Nanobody variants against a DUF6957 domain-containing protein

The target is a DUF6957 domain-containing protein from Pseudomonadota: MDLTRLAKLFGGQGTPIDGCSLSAKEAALSAQEKYAPRPYCLVSDWTILDLEVNSDELMALHTRGLEPVLVYAPCVVLDSRGRYQPGDWVRTSFQIGFESSGFFLTKNTVYVLLGRGNRQWITIDDLDALVGQ

The starting nanobody, numbered sequentially along its chain, is: EVQLVESGGGLVQPGGSLRLSCAASGFTSPPFVMGWFRQAPGQEREFVALIVLAGGDTDYEDSAKGRFTISRDNAKNTVYLQMNSLKPEDTGVYFCAASLFHQRIIDAYIYWGQGTQVTVSS

Folding the sequences together gives this model.
């Protein structure tokens, strides 16, 4: 992970946004009750990323029921299937839904965005800088 | 209109080799990543290999390492999967796919071909 590029990417550009106000324990129970058997992943210090795409790319995403929105979180709190250890980072796949209570849905996982985070735009090139670590 | 067209599938004996091709056309701008997924009968489509088109970086699922090689020919807008030491468990439909960013997860791939059948049988 390129720390200099990450600092430039996230330095003061995001809009504050509230996520899930439940405790980690309560959030895990809620995700399991509401979305089982789909895996859930609790994250903190997260940023919702609006991906800059052109019209053809947007059409391709919509054809598949996807939005050009992802989440980056430097801190996984708990992953229901052990795919990540606590303290790992995650960058999600594309959004299929987002509940105002802070539940970010992808086709494979429900991400619970604990506490407060940010929302900002990102280019495809900068998004790739978050991959391969 | 984006099109990904696979070719090169077929029937081969265990231990044999095949080379799959994926010809890409219709992109307004080049995709960042192209890759291959495989679907065995009755199973979900699973990641096999990817290549980052600009830099040529590659990634492979564990069973493909050492046996499969993904490569590209940018002049022909074509990606290849060289498959050596084929096993019956490699049998399935192989799909070419493209994504906006480096990713193994199927949900990140928004452009797909129709698939080419690979059968490894004695």
């Amino acid at each position: 992970m390129d720390l200099t590029r990450l600092a430039k990417l996230f330095g003061g550009q995001g809009t504050p946004i509230d996520g899930c106000s439940l405790s980690a324990k309560e959030a895990a129970l809620s995700a399991q009750e509401k979305y089982a058997p789909r895996p859930y992943c609790l994250v903190s210090d997260w940023t919702i990323l609006d991906l800059e795409v052109n019209s053809d790319e947007l059409m391709a995403l919509h054809t598949r029921g996807l939005e050009p929105v992802l989440v980056y979180a430097p801190c996984v709190v708990l992953d229901s299937r052990g795919r990540y250890q606590p303290g790992d980072w995650v960058r999600t796949s594309f959004q299929i839904g987002f509940e105002s209570s802070g539940f970010f849905l992808t086709k494979n996982t429900v991400y619970v965005l604990l506490g407060r985070g940010n929302r900002q735009w990102i280019t495809i090139d900068d998004l790739d800088a978050l991959v391969g670590q | 209109e984006v099109q990904l067209v696979e070719s090169g599938g077929g029937l081969v004996q265990p231990g044999g080799s095949l080379r799959l091709s994926c010809a890409a056309s219709g992109f307004t701008s080049p995709p960042f990543v192209m890759g291959w997924f495989r679907q065995a009968p009755g199973q979900e489509r699973e990641f096999v290999a990817l290549i980052v088109l600009a830099g040529g970086d590659t990634d492979y699922e564990d069973s493909a390492k050492g046996r499969f090689t993904i490569s590209r020919d940018n002049a022909k807008n074509t990606v290849y999967l060289q498959m050596n030491s084929l096993k019956p468990e490699d049998t399935g439909v192989y799909f070419c796919a493209a994504s906006l960013f480096h990713q193994r997860i199927i949900d990140a791939y928004i452009y797909w071909g129709q698939g080419t059948q690979v059968t490894v049988s004695s």

Every structure and outcome here reflects a computed picture of the interface, not an experimental measurement.

The first variant, p.Asp57Arg in the binder's CDR2, ranks higher than the starting design. Asp57 has no stable contact with the target, whereas the arginine forms a salt bridge with target Asp128, on a helix. A longer, positive side chain probably suits this acidic surface better than a short, negative one. This variant becomes the parent, the design on which further mutations are made.

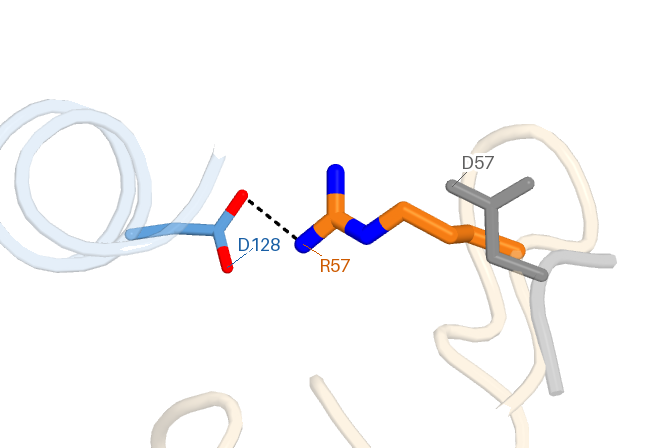
The p.Asp57Arg site and target Asp128, with the old side chain in gray, the new one in orange and target residues in blue. In every panel, a dashed line is a polar contact in that particular model; the text follows the consensus of the predictions, so the two can differ.

With p.Ala108Val in CDR3, predicted affinity decreases sharply. The alanine only grazes target Phe94, yet with valine the nanobody has no reliable placement on the target. A light contact need not mean spare room, and the branched side chain may be too bulky here. Ala108 stays.

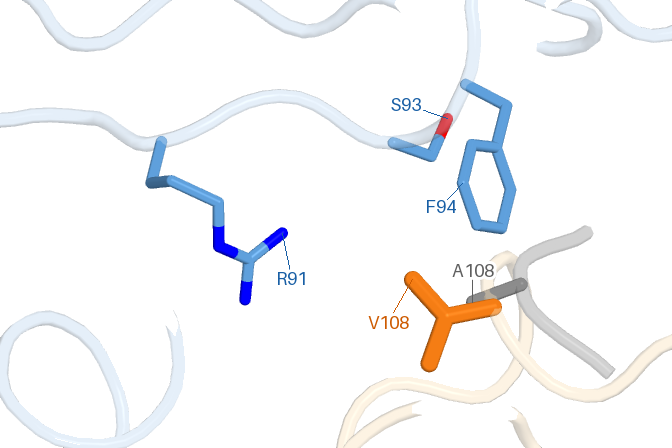
The p.Ala108Val site with target Arg91, Ser93 and Phe94.

Next door, p.Asp107Ser ranks far lower than the parent. Asp107 lies against Lys107 in a target loop and hydrogen-bonds to target Asn108, while the serine variant yields no dependable complex. Serine can also hydrogen-bond, but it is shorter and neutral, so the aspartate's reach and its charge beside a lysine may both matter.

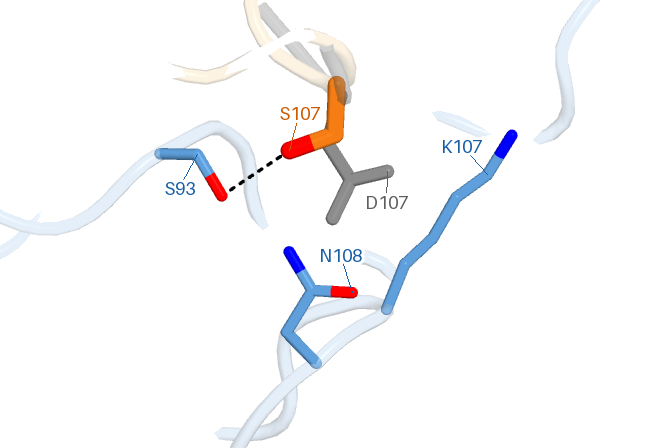
Binder mutation p.Asp107Ser beside target Ser93, Lys107 and Asn108.

The CDR3 mutation p.Leu100Tyr is computed to be highly unfavorable. Leu100 nestles among target Leu51, Glu57, Phe94 and Ile124, a mostly hydrophobic group. With tyrosine the binding mode becomes uncertain, which suggests that a site fitted to leucine cannot take a long, rigid ring with a polar tip.

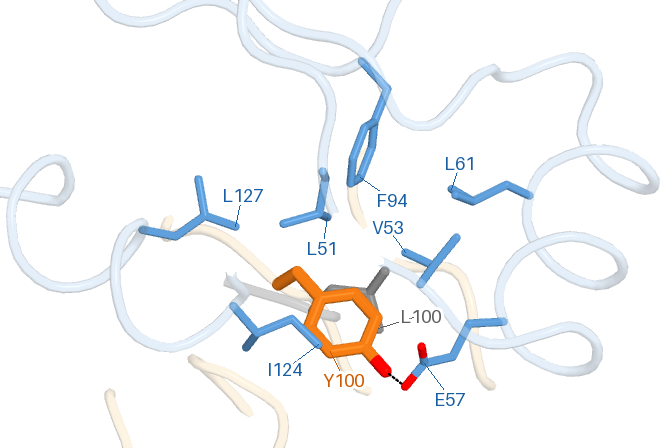
The p.Leu100Tyr site among target residues including Leu51, Glu57, Phe94 and Ile124.

In CDR1, p.Ser29Gly makes predicted binding weaker. Ser29 brushes target Asn54 and Glu57, and glycine keeps neither contact, although binder His102 gains a backbone hydrogen bond to target Asp128. These contacts do not readily explain the decline, and extra loop flexibility is one possibility. The parent is unchanged.

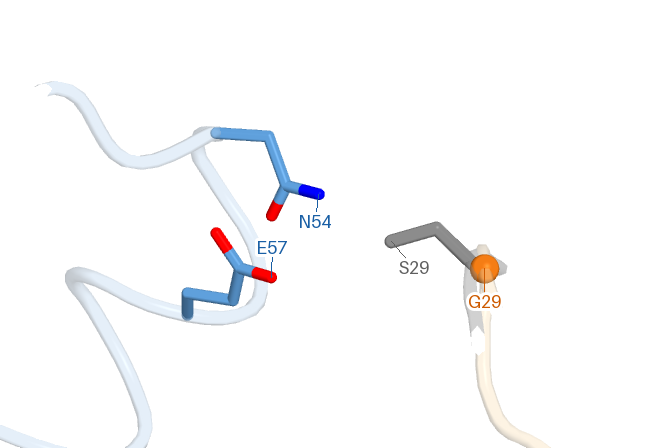
The p.Ser29Gly site with target Asn54 and Glu57.

The CDR3 double mutant p.Phe101Trp/p.Gln103Glu is expected to be a much weaker binder. In the parent, Phe101 sits against target Leu70, Arg91, Phe94 and Leu127, while Gln103 just reaches target Arg91 and Thr92. The variant cannot be placed with confidence. Crowding by the larger tryptophan is plausible, but the effects of the two mutations cannot be separated.

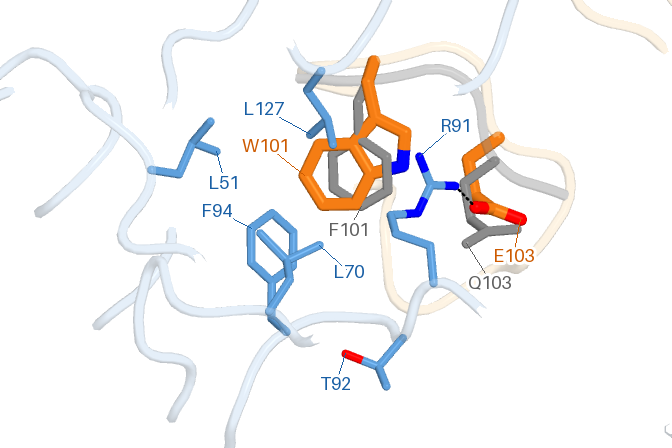
The p.Phe101Trp/p.Gln103Glu sites with target Leu51, Leu70, Arg91, Thr92, Phe94 and Leu127.

Near the end of CDR3, p.Ile110Arg ranks far lower. Ile110 rests on Ala60, Leu61 and Arg64 along one face of a target helix, and the arginine variant has no well-defined binding mode. It probably loses a compact hydrophobic fit while bringing positive charge close to target Arg64.

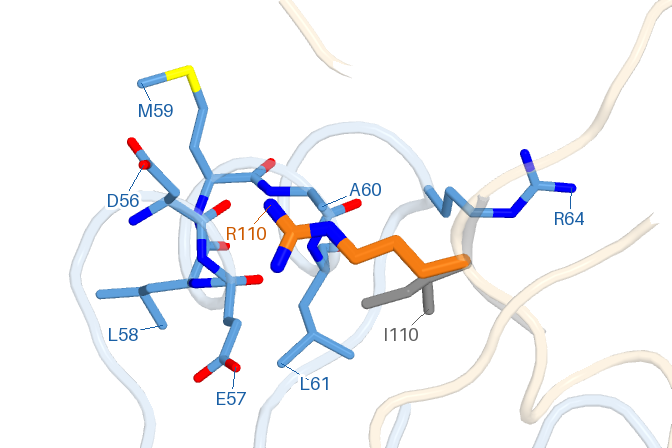
The p.Ile110Arg variant laid onto the parent's pose, with target residues including Ala60, Leu61 and Arg64.

A small polar residue at the same position, p.Ile110Ser, makes predicted binding much weaker, and again no trustworthy complex emerges. Serine is unlikely to crowd anything, so the likelier cause is loss of the nonpolar surface that isoleucine lays against the helix.

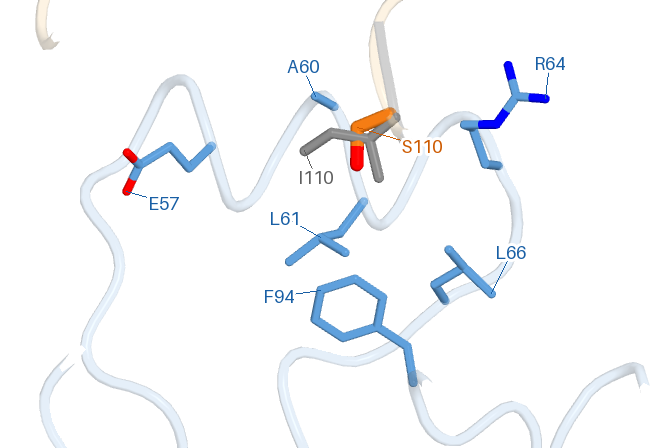
The p.Ile110Ser variant superimposed on the parent's pose, with target residues including Ala60, Leu61, Arg64 and Phe94.

With an acidic residue there, p.Ile110Glu, predicted affinity decreases steeply. Glutamate could in principle pair with target Arg64, but the position of the nanobody is once more unresolved. Since both charges and a neutral polar group fare poorly, isoleucine's hydrophobic fit seems to be what counts. The parent keeps Ile110.

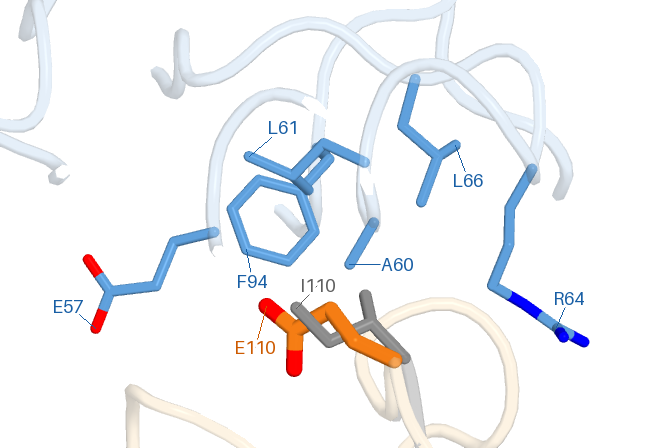
The p.Ile110Glu variant overlaid on the parent's pose, with target residues including Glu57, Leu61 and Arg64.

The conservative mutation p.Leu100Ile is computed to be strongly unfavorable. Leucine's contacts with target Leu51, Glu57, Phe94 and Ile124 give way to an uncertain arrangement. Isoleucine matches leucine in size but branches closer to the backbone. Taken with the tyrosine result, this suggests that the site selects for shape as well as hydrophobicity.

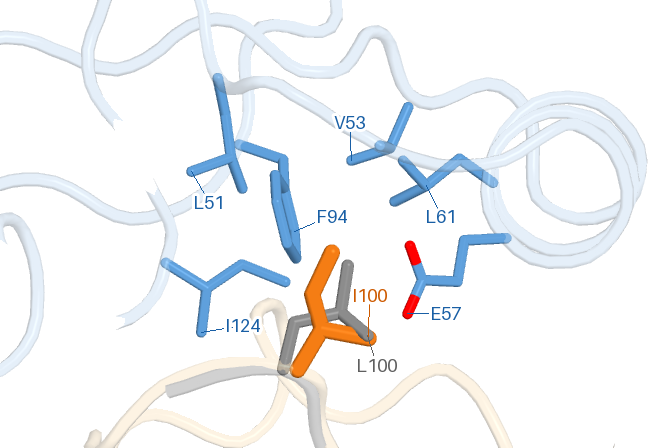
The p.Leu100Ile site with target Leu51, Val53, Glu57, Leu61, Phe94 and Ile124.

Changing CDR1 and CDR2 together with p.Phe32Ser/p.Arg57Ile leaves predicted affinity about the same. Phe32 leans on target Ile124 and Asp128, and serine trades that for a hydrogen bond to Asp128, while Ile57 gives up the salt bridge to the same residue. Binder His102 gains a backbone hydrogen bond to Asp128 too, and binder Ile110 exchanges target Ala60 for Phe94. The gains and losses may simply cancel, and the parent is retained.

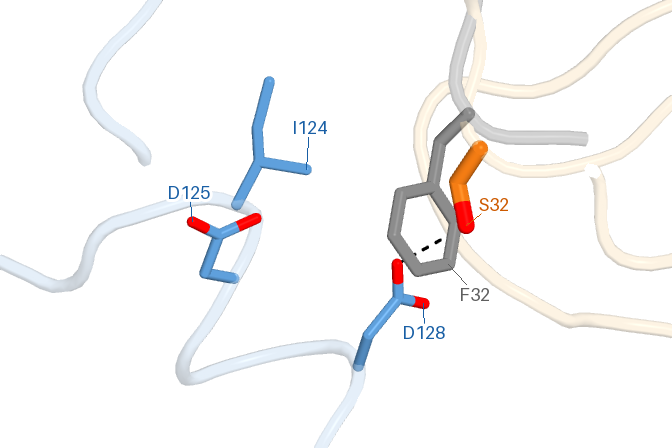
The p.Phe32Ser site with target Ile124, Asp125 and Asp128.

Back in CDR3, p.Phe101Asn ranks far lower than the parent, with no convincing bound arrangement. A small amide presumably cannot fill the space that the phenyl ring occupies among target Leu70, Arg91, Phe94 and Leu127. This time the mutation stands alone, so the loss can be assigned to position 101.

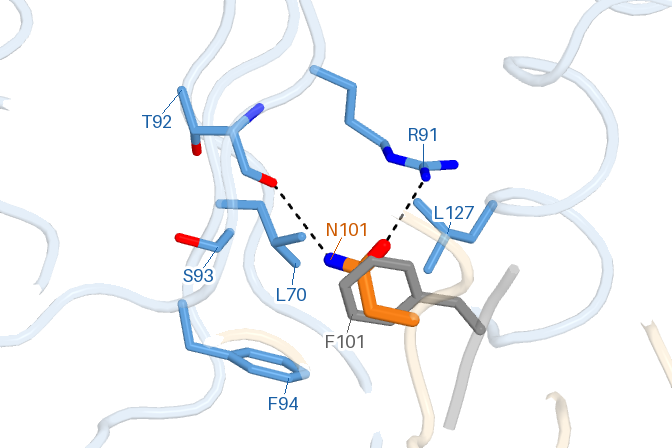
The p.Phe101Asn site among target residues including Leu70, Arg91, Phe94 and Leu127.

For p.Thr28Asn/p.His102Arg, in CDR1 and CDR3, predicted binding is weaker. Thr28 only skims target Asn54 and Asp56, whereas Asn28 hydrogen-bonds to Asp56. Arg102 keeps the histidine's backbone hydrogen bond to target Arg91 and its contact with Val131, and adds a salt bridge to target Asp128. Binder Arg57 loses its own bridge to that aspartate, so the arginines may be competing for one partner. The contacts leave the decline largely unexplained, and neither mutation is kept.

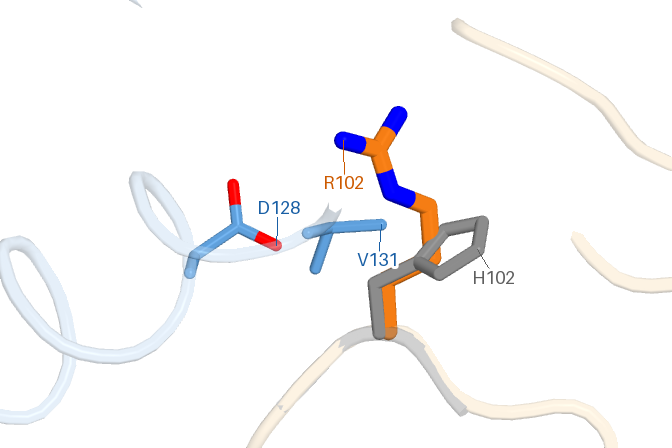
The p.His102Arg site with target Asp128 and Val131.

With p.Phe32Lys/p.Ile105Asp, also in CDR1 and CDR3, predicted affinity increases greatly. Lys32 preserves the phenylalanine's packing against target Ile124 and Asp128 and adds a salt bridge to Asp125. Asp105 turns a glancing contact with target Asn108 into a hydrogen bond. Elsewhere, target Asp128 loses its bridge to binder Arg57 but gains packing from Phe101 and a backbone hydrogen bond with His102, and binder Ile110 swaps target Ala60 for Phe94. Both new side chains appear better matched to their polar neighbors, though neither can be credited alone. This variant becomes the parent.

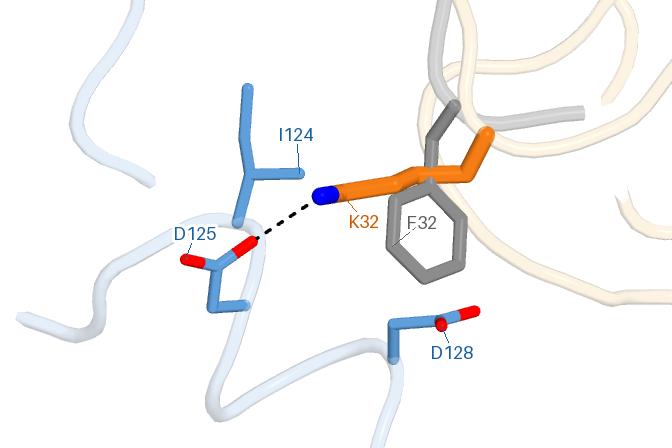
The p.Phe32Lys site with target Ile124, Asp125 and Asp128.

On this background, p.Ile110Met is expected to be a far weaker binder. Isoleucine contacts target Leu61 and Phe94, whereas methionine contacts Ala60 and Leu61, and binder Lys32 no longer rests on target Asp128. Hydrophobicity alone seems insufficient, perhaps because a flexible, unbranched chain cannot reproduce isoleucine's fit. Ile110 stays.

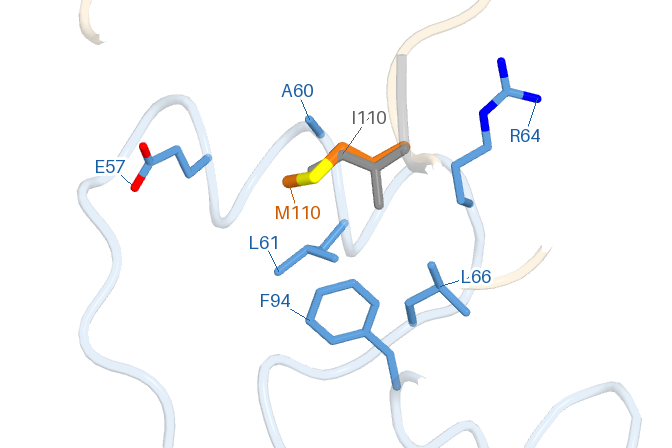
The p.Ile110Met site with target residues including Ala60, Leu61 and Phe94.

The CDR3 variant p.Gln103Thr ranks higher than the parent and is kept. Glutamine and threonine both make only marginal contact with target Arg91, so the contacts do not account for the gain. The shorter, branched residue may help to steady the loop.

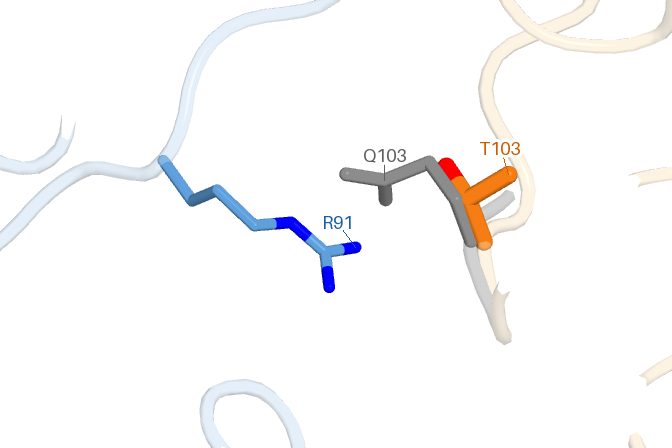
The p.Gln103Thr site with target Arg91.

The best design overall carries p.Phe32Lys/p.Asp57Arg/p.Gln103Thr/p.Ile105Asp. It ranks far higher than the start, and its interface is predicted with confidence.

Its sequence is: EVQLVESGGGLVQPGGSLRLSCAASGFTSPPKVMGWFRQAPGQEREFVALIVLAGGRTDYEDSAKGRFTISRDNAKNTVYLQMNSLKPEDTGVYFCAASLFHTRDIDAYIYWGQGTQVTVSS

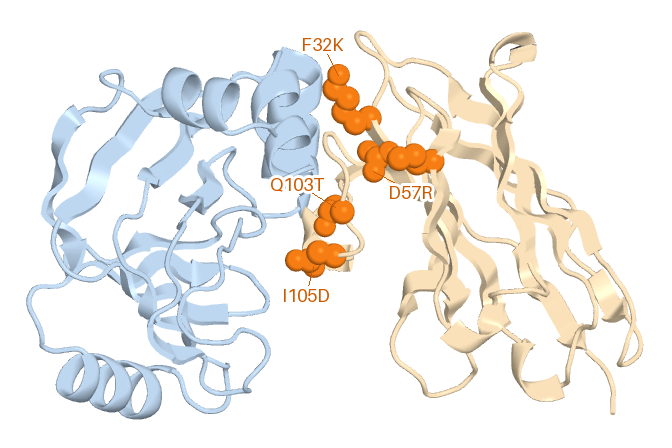
The whole final complex, with the target in pale blue, the binder in pale orange and side chains that differ from the start as orange spheres.

The predictions favor a binder whose CDR3 presents a closely fitted hydrophobic core. Binder Leu100 lies against target Glu57 and Ile124, Phe101 against target Leu70, Arg91, Phe94, Leu127 and Asp128, and Ile110 against target Leu61, Arg64 and Phe94. Leucine, phenylalanine and isoleucine are preferred over every replacement tried at their respective positions, and alanine is preferred over valine at binder position 108.

Around that core, the predictions favor complementary polar groups. Binder Asp107 engages the target's Lys107 and Asn108 loop, and binder Lys32 and Asp105, favorable as a pair, reach target Asp125 and Asn108 respectively. Binder His102 makes backbone hydrogen bonds with target Arg91 and Asp128, while Thr28 hydrogen-bonds to target Asp56 and Tyr111 rests on target Ala60. Threonine is favored at binder position 103, and Arg57 helps when introduced, although its salt bridge does not persist.

The changes to avoid, on these predictions, are polar or charged residues in the core, altered size or branching there even when the swap looks conservative, serine at binder position 107 and glycine at 29. The target appears to reward a binder that keeps the shape of its core and matches the charges and hydrogen-bonding groups around it.